The target was a PLAT domain-containing protein from Flammeovirga.

Target sequence: MMKKSLTLISLLLIGLFSCNNDTDEGPLPTISNYTIEGEAHDHARLSDEGEEPELEMGGEAHIDAELAGEALQTVLLDIHWGEGHTHSRLNANGEDEPKWTEKIEWKFGVGTEVENGLTPEGVFPNNHDFHQHIDVPEGVLEGEYHFVLHLWDQKGNETQQNITVHVHGHEHEDGEHAE

Starting minibinder sequence: QIPAELLTEEEGEQYYRLYQQYEFEYRREHGASATSPEGQEYAEIWRAYREARRAARQQRSSRRSFFSLLQ

The predicted pose of the binder on its target:
């Protein structure tokens, strides 16, 4: 990227200052049909039709999305606390539970045997059906979290989409230690 | 062979992996946007499996809402 601008410095410098505007680098990649679905070990906890996805601590989140662009390079899932209401419960030590914060990165073209490698070495597709299972930790603060999916192509163009997710604990088991 | 609504999670995931494997092999030889015919057959099964799971979850959610209204 930086090496391409040396011959056309005066024009490309203006383009570089505008590189937060992606029209200079071609079209943005796209994320379509981004979904998050919860699977508990015993029972899936499903939201009502049209509501936020619900996840249970200790269960799994199934992440699905259709990715498109020109030579896809990187996917990042950024999980962090939202701004919603909380019903904090103190843990066994009388402390508030920590907020779940996690960033998971996957790469195209690094080999499928590499941790979080999506494609064989050198393969940068123009489209990909993204499907991943994420463990939902125990002992985190109940409430709403943002699951922001980021997608980059090889030119550095980025797009992102968010889903707000409600994370909850085991409803009928949490009283044994609090009482 | 098995209808999509009868696939287990393990079987559905296996169709996803087969789909991806054929797609990657085909694209290595034919370019980044190429579509493998065998890969598409597995992709159709994978997509049908996902739709069947989603429909089953929606049916469970509707039954819970209905029972909540009856209470």
């Amino acid at each position: 990227m930086m090496k391409k601008s040396l011959t056309l410095i005066s024009l490309l410098l203006i383009g570089l200052f505008s590189c937060n505007n992606d029209t200079d680098e071609g079209p943005l990649p796209t994320i379509s049909n981004y979904t998050i679905e919860g699977e508990a070990h015993d029972h899936a906890r499903l939201s009502d039709e049209g509501e936020e996805p619900e996840l249970e601590m200790g269960g799994e989140a199934h992440i699905d999305a259709e990715l498109a662009g020109e030579a896809l390079q990187t996917v990042l899932l950024d999980i962090h606390w939202g701004e919603g209401h909380t019903h904090s419960r103190l843990n066994a030590n009388g402390e508030d539970e920590p907020k779940w914060t996690e960033k998971i990165e996957w790469k195209f073209g690094v080999g499928t045997e590499v941790e979080n490698g999506l494609t064989p070495e050198g393969v940068f597709p123009n489209n990909h059906d993204f499907h991943q299972h994420i463990d939902v930790p125990e002992g985190v603060l109940e409430g709403e979290y943002h699951f922001v999916l980021h997608l980059w192509d090889q030119k550095g163009n980025e797009t992102q989409q968010n889903i707000t997710v409600h994370v909850h604990g085991h409803e009928h088991e949490d009283g044994e230690h609090a009482e | 062979q098995i209808p999509a609504e009868l696939l287990t999670e393990e079987e559905g995931e296996q169709y996803y992996r087969l789909y991806q494997q054929y797609e990657f092999e085909y694209r290595r030889e034919h370019g980044a946007s190429a579509t493998s015919p065998e890969g598409q057959e597995y992709a159709e099964i994978w997509r049908a499996y996902r739709e069947a799971r989603r429909a089953a979850r929606q049916q469970r959610s509707s039954r819970r809402s209905f029972f909540s209204l009856l209470q």

Every structure and every effect on binding described here was computed rather than measured.

## Design 1: Y16R, Y19K, E23Y

The first-helix edits Y16R, Y19K and E23Y sharply decreased predicted affinity. Binder Tyr16 and Tyr19 had both hydrogen-bonded to target Asp129 and rested against it, while binder Glu23 only grazed target Asn127. The variant could not be placed reliably, and no single edit could be blamed. The starting sequence remained the working design.

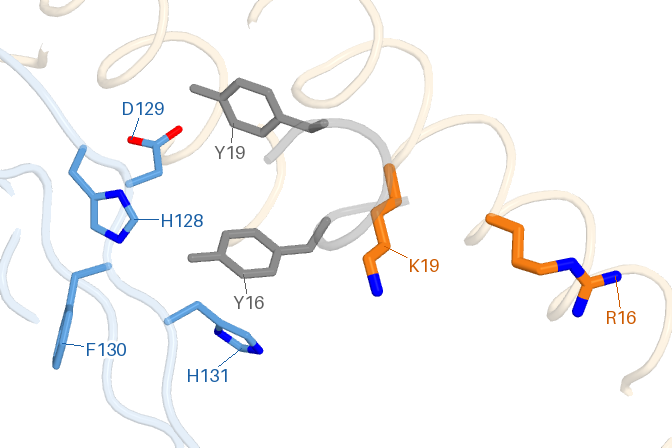
Y16R and Y19K overlaid on the earlier pose, with old side chains gray, new ones orange and target His128 to His131 blue. Each close-up shows one of several predicted models, with close polar atoms joined by dashes; a bond that most other predictions lack is treated as absent in the text.

## Design 2: Y19R

Y19R alone was predicted to bind far worse and yielded no dependable pose. Arginine might have paired with target Asp129, but the result suggested that positive charge could not replace the ring and hydroxyl of binder Tyr19.

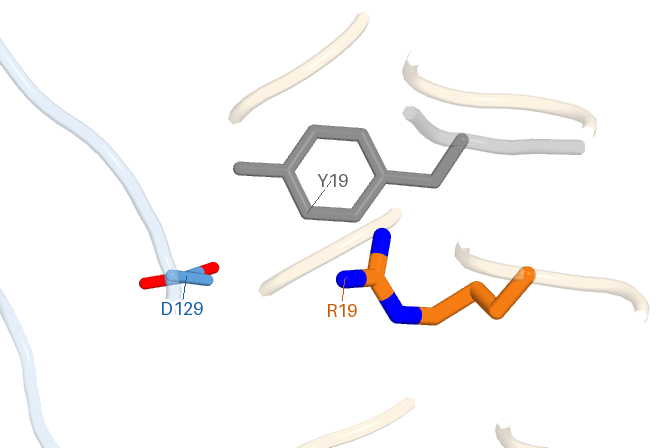
Y19R overlaid on the earlier pose beside target Asp129.

## Design 3: A32G, S33T, R64H

A32G and S33T in the loop, with R64H in the second helix, underperformed in silico. Binder Gly32 lost alanine's close contact with target Pro125 and its backbone hydrogen bond to Asn126. Binder Thr33 touched that asparagine without keeping serine's hydrogen bond, while position 64 stayed peripheral. A looser loop was a plausible cause, though the edits were not separated.

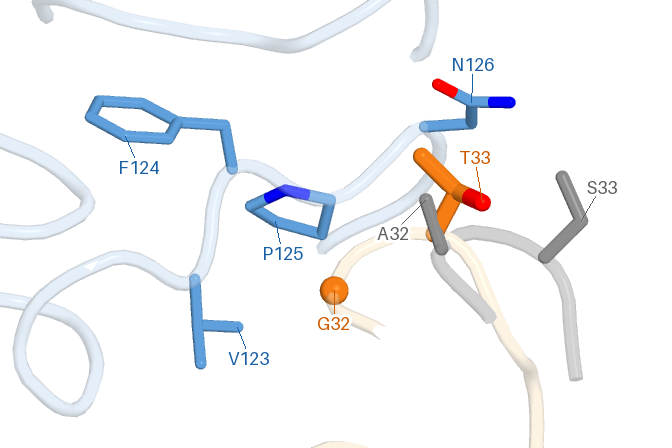
A32G and S33T beside target Val123 to Asn126.

## Design 4: E9R, F24Y, A32P

With E9R, F24Y and A32P, predicted affinity increased greatly. In the binder's first helix, Glu9 had sat near the like-charged target Glu60, whereas Arg9 formed salt bridges with target Glu39 and Glu60 and a hydrogen bond to His133. Binder Tyr24 kept a ring against target Thr119 and Pro120, adding hydrogen bonds to His128 and the Asn127 backbone. Binder Pro32 preserved the backbone bond to target Asn126 and may have stiffened the loop. The credit could not be divided, and all three edits entered the working design.

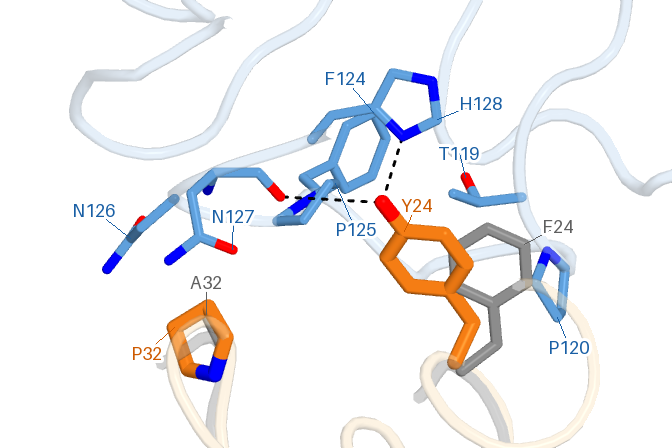
F24Y and A32P near target Thr119, Pro120 and Phe124 to His128.

## Design 5: R27Y

R27Y, in the first helix, was predicted to diminish binding. Binder Arg27 had hydrogen-bonded to the side chain and backbone of target Asn127. Tyrosine instead lay along target Val123 to Pro125 and bonded to the Phe124 backbone. The pose shifted, and binder Tyr24 lost contacts with target Pro125, Asn127 and His128, which the new ring apparently did not offset.

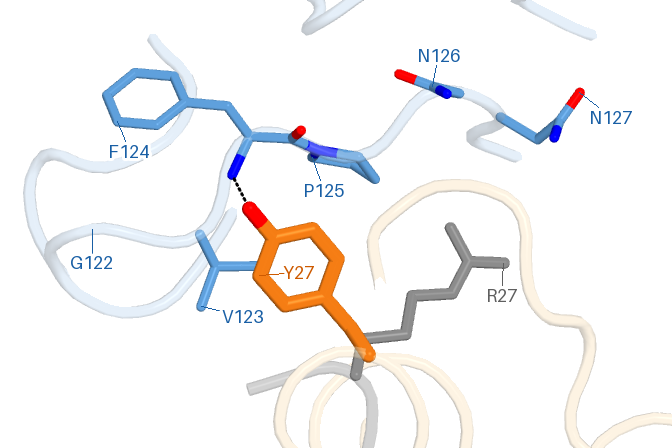
R27Y beside target Gly122 to Asn127.

## Design 6: Y16E

Y16E made the design far less likely to bind, by the model. Binder Tyr16 had leaned against target His131 and hydrogen-bonded to the Asp129 backbone. No reliable pose emerged, but removing the ring and bringing an acid near that aspartate were both plausible costs.

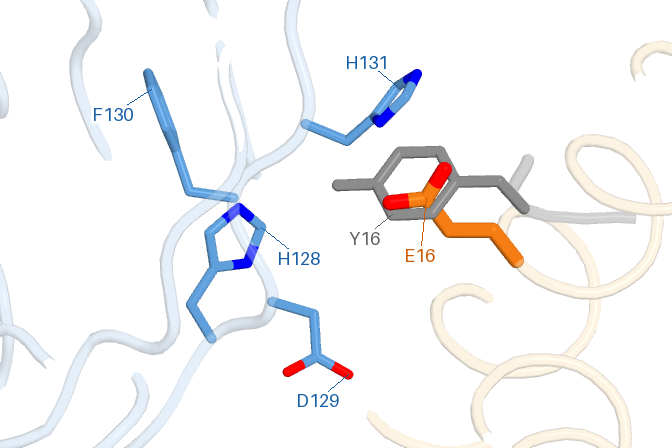
Y16E beside target His128 to His131.

## Design 7: S33H

Predicted affinity decreased steeply with the loop edit S33H. Binder Ser33 had hydrogen-bonded to target Asn126, whereas histidine only brushed target Phe124. The binder moved, and its distant Arg9 lost bonds to target Glu60 and His133. The bulky ring may have been unable to fit where serine had.

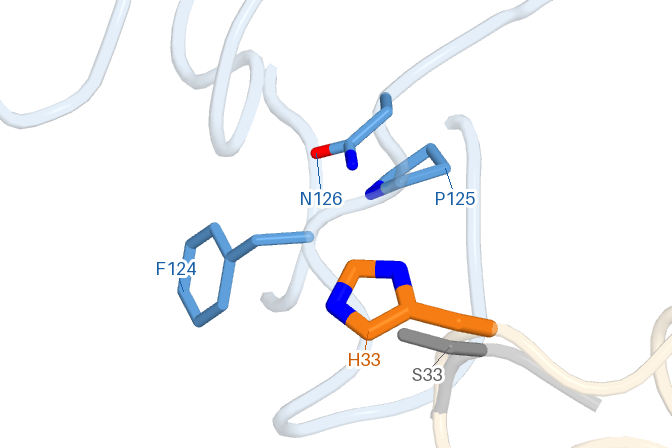
S33H near target Phe124 to Asn126, with the earlier binder overlaid on the new pose.

## Design 8: E13Q, Q20Y, R47D

E13Q, Q20Y and R47D together underperformed by a wide margin in silico. In the binder's first helix, Glu13 had hydrogen-bonded to target His131 and His133, and Gln20 to target His128. In its second, Arg47 had formed a salt bridge with target Asp129. Reversing that charge probably introduced repulsion, but the variant had no trustworthy pose and the cause remained unresolved.

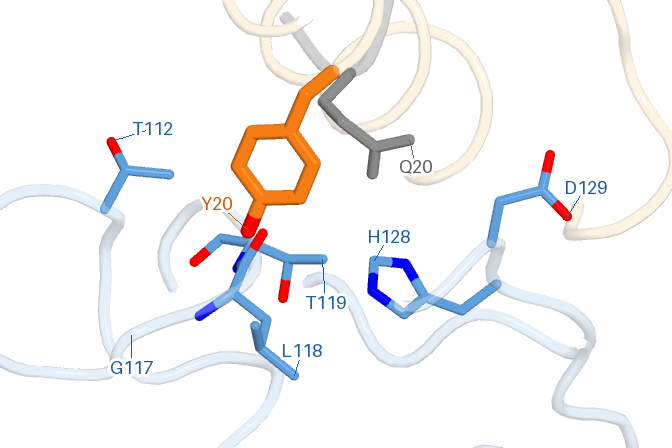
Q20Y overlaid on the earlier pose near target Leu118, Thr119, His128 and Asp129.

## Design 9: P32D

The design carrying P32D was predicted to bind much worse. Binder Pro32 had nestled against target Pro125 and Asn126, with a backbone hydrogen bond to the latter. Aspartate merely skimmed target Gly122 to Phe124 in a shifted pose. A charged, more flexible residue seemed poorly suited to this largely nonpolar stretch.

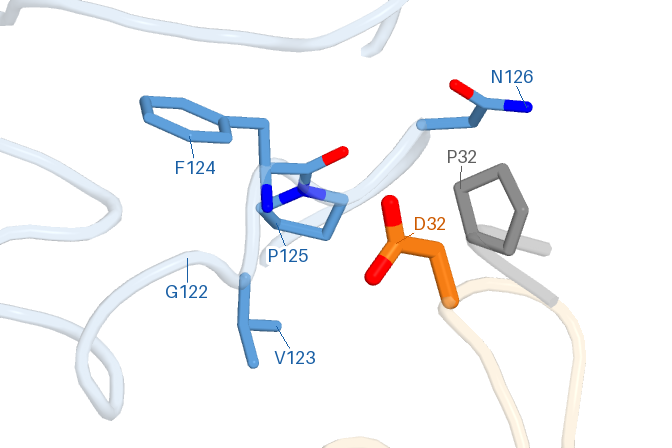
P32D beside target Gly122 to Asn126.

## Design 10: R9W, E13G, S33T

Combining R9W, E13G and S33T greatly decreased predicted affinity and left the binder's placement uncertain. Tryptophan lacked the charge that had paired binder Arg9 with target Glu39 and Glu60, and glycine had no side chain to reach target His131 and His133. Any of the edits, including the loop threonine, could have contributed.

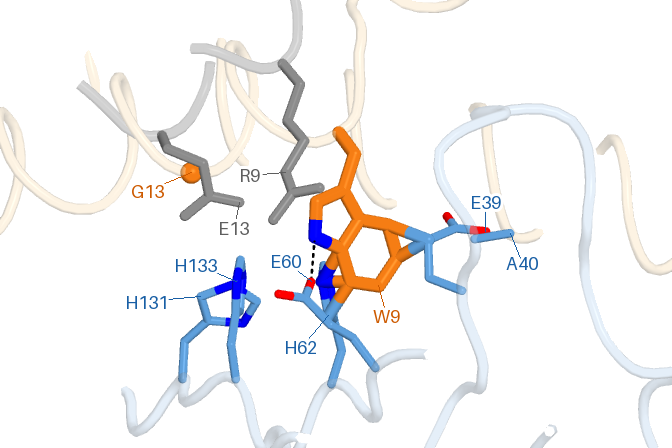
R9W and E13G near target Glu39, Glu60, His62, His131 and His133.

## Design 11: P32S

P32S was predicted to diminish binding severely. Binder Ser32 touched target Val123 and hydrogen-bonded to the Phe124 backbone, giving up proline's hold on target Pro125 and Asn126. Since neutral serine also fared poorly, charge alone was unlikely to explain the aspartate result, and proline's rigid, nonpolar ring probably mattered.

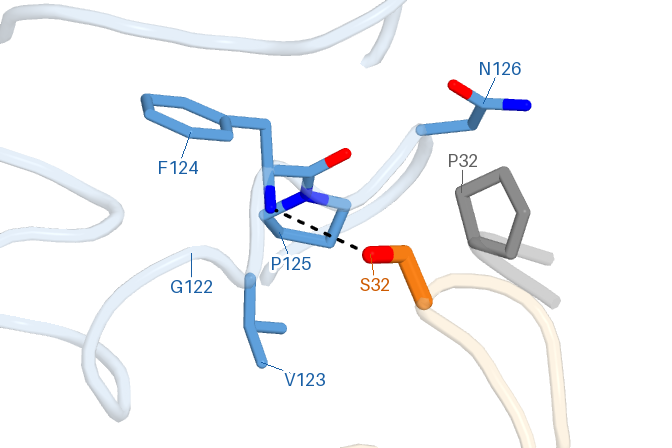
P32S beside target Gly122 to Asn126.

## Design 12: R50P

R50P, in the second helix, underperformed heavily in silico and gave no credible pose. Binder Arg50 had lain against target Asp64 in a salt bridge. Proline removed that charge and, lacking a backbone amide hydrogen, may also have distorted the helix.

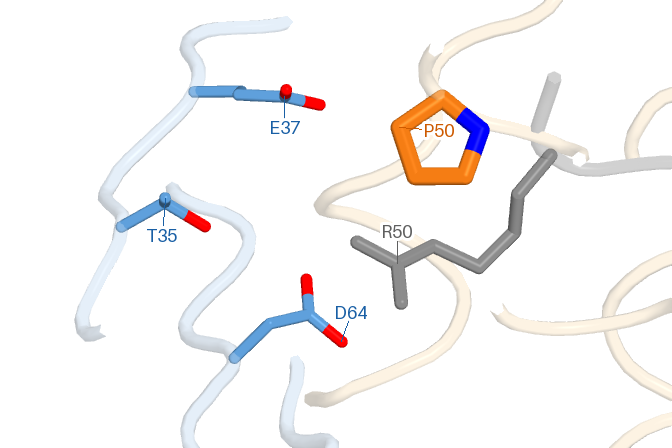
R50P overlaid on the earlier pose near target Thr35, Glu37 and Asp64.

## Design 13: R9K, E13R, R53M

With R9K, E13R and R53M, the design was much less likely to bind, by the model, and could not be positioned with confidence. Lysine retained the charge at binder position 9, and Arg53 had made only glancing contact with target Glu39 and Leu46. Suspicion therefore fell on the loss of binder Glu13, a hydrogen-bond acceptor for target His131 and His133, although that edit was not isolated.

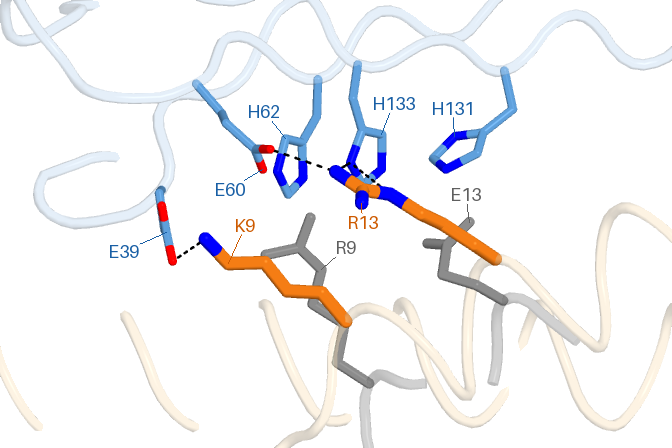
R9K and E13R near target Glu39, Glu60, His62, His131 and His133.

## Design 14: S33N

S33N was predicted to boost binding. Whereas serine had hydrogen-bonded to the side chain of target Asn126, binder Asn33 settled against that residue and bonded to its backbone, perhaps helped by the amide's longer reach.

The pose also shifted. Binder Tyr24 gained hydrogen bonds to target Thr112, binder Arg9 exchanged its bonds to target Glu60 and His133 for one to the Gly38 backbone, and binder Gln20 lost its bond to target His128. The benefit may thus have arisen partly outside the loop. S33N joined the working design.

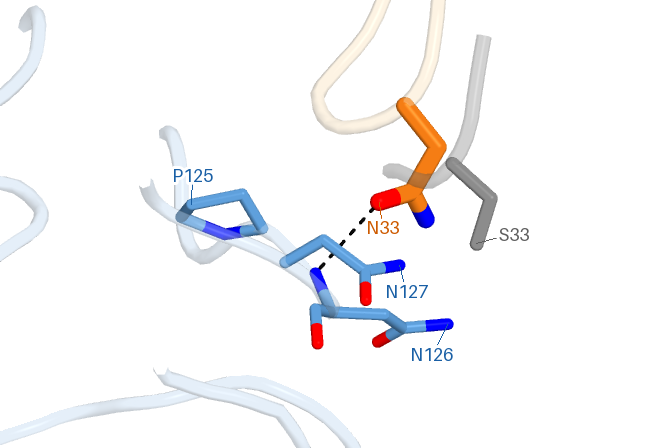
S33N beside target Pro125, Asn126 and Asn127.

## Design 15: R50H

A large decrease in predicted affinity followed R50H. In the working design, Arg50 formed salt bridges with target Glu37 and Asp64 and a hydrogen bond to Thr35. The shorter, mostly neutral histidine still touched target Asp64 but made none of these bonds. Together with R50P, this suggested a need for both reach and positive charge.

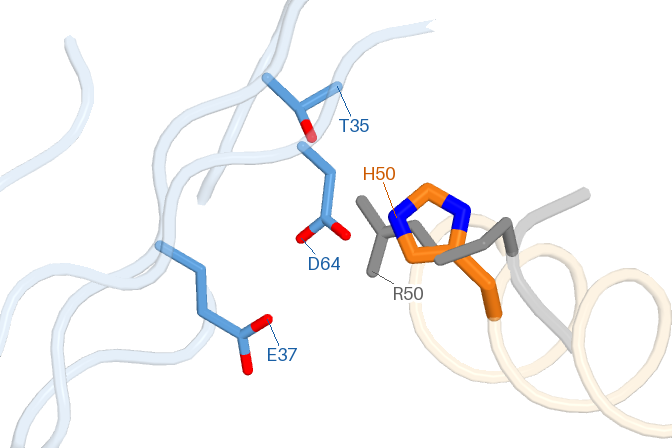
R50H near target Thr35, Glu37 and Asp64.

## Design 16: R9E, Y24F, N33S

R9E, Y24F and N33S, which left Pro32 as the only change from the start, greatly underperformed the working design in silico. In a shifted pose, binder Glu9 lost arginine's bond to target Gly38, and binder Phe24 touched target Thr112 but lacked the hydroxyl to bond with it. Binder Ser33 and Pro32 recovered their earlier hydrogen bonds to target Asn126, apparently without compensating.

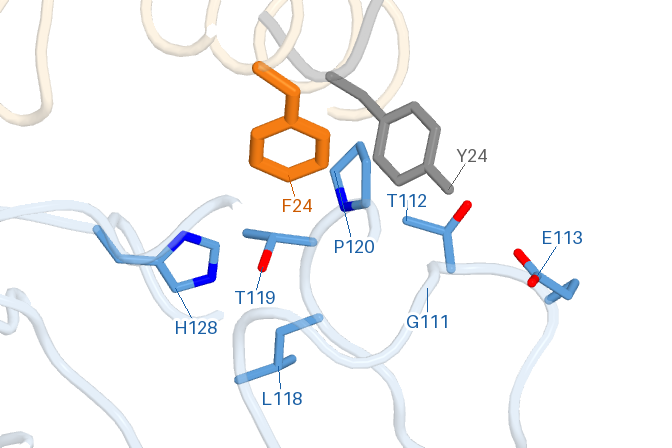
Y24F near target Thr112, Leu118, Thr119, Pro120 and His128.

## Design 17: R9E, Y24F, N33A

The combination of R9E, Y24F and N33A was likewise predicted to bind far worse. The hydrogen bonds to target Gly38 and Thr112 again disappeared, and binder Ala33 met target Asn126 without bonding to it. The pose moved, and binder Arg50 lost its bond to target Thr35. The lost polar contacts probably mattered, though their individual shares were unknown.

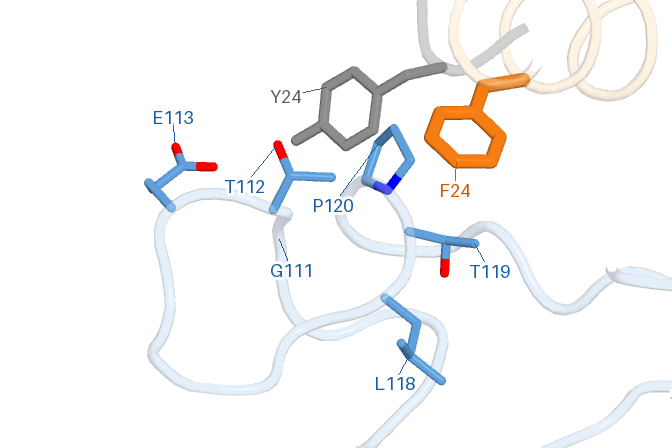
Y24F near target Thr112, Leu118, Thr119 and Pro120.

## The final design and the target's preferences

Design 14, carrying E9R, F24Y, A32P and S33N, was the best overall. It far outperformed the starting sequence in silico, and its interface was predicted with confidence.

Final sequence: QIPAELLTREEGEQYYRLYQQYEYEYRREHGPNATSPEGQEYAEIWRAYREARRAARQQRSSRRSFFSLLQ

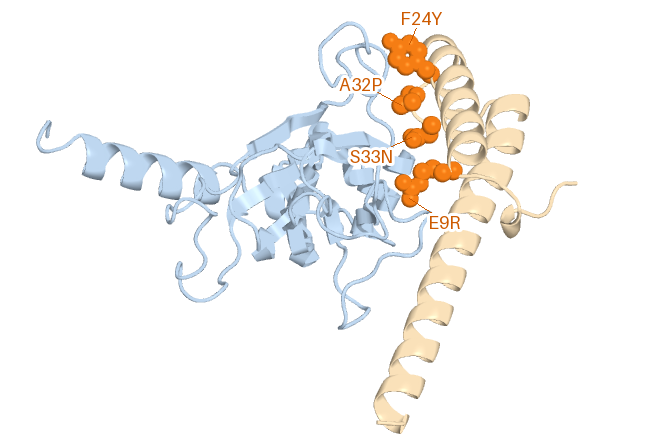
The final complex, with the target pale blue, the binder pale orange and side chains that differ from the start as orange spheres.

Along the target strand bearing Asp129 and His131, the predictions favored rings that could also hydrogen-bond, namely binder Tyr16 and Tyr19. Opposite target Glu37 and Asp64, they favored the long, positive side chain of binder Arg50. In the binder's loop, they favored a rigid Pro32 followed by Asn33, a compact amide that met target Asn126. Single edits supported each of these choices. Support for binder Arg9, Glu13, Tyr24 and Arg47 came only from combined edits, and pointed to basic residues near the target's acids, an acceptor beside its histidines and an aromatic hydroxyl near its Thr112.

The predictions argued against charged replacements for binder Tyr16 or Tyr19, tyrosine in place of Arg27, small polar residues at position 32, histidine at 33, and proline or histidine at 50. They favored a binder that matched charge to the target's acidic patches while keeping its aromatic contacts and a closely fitted loop.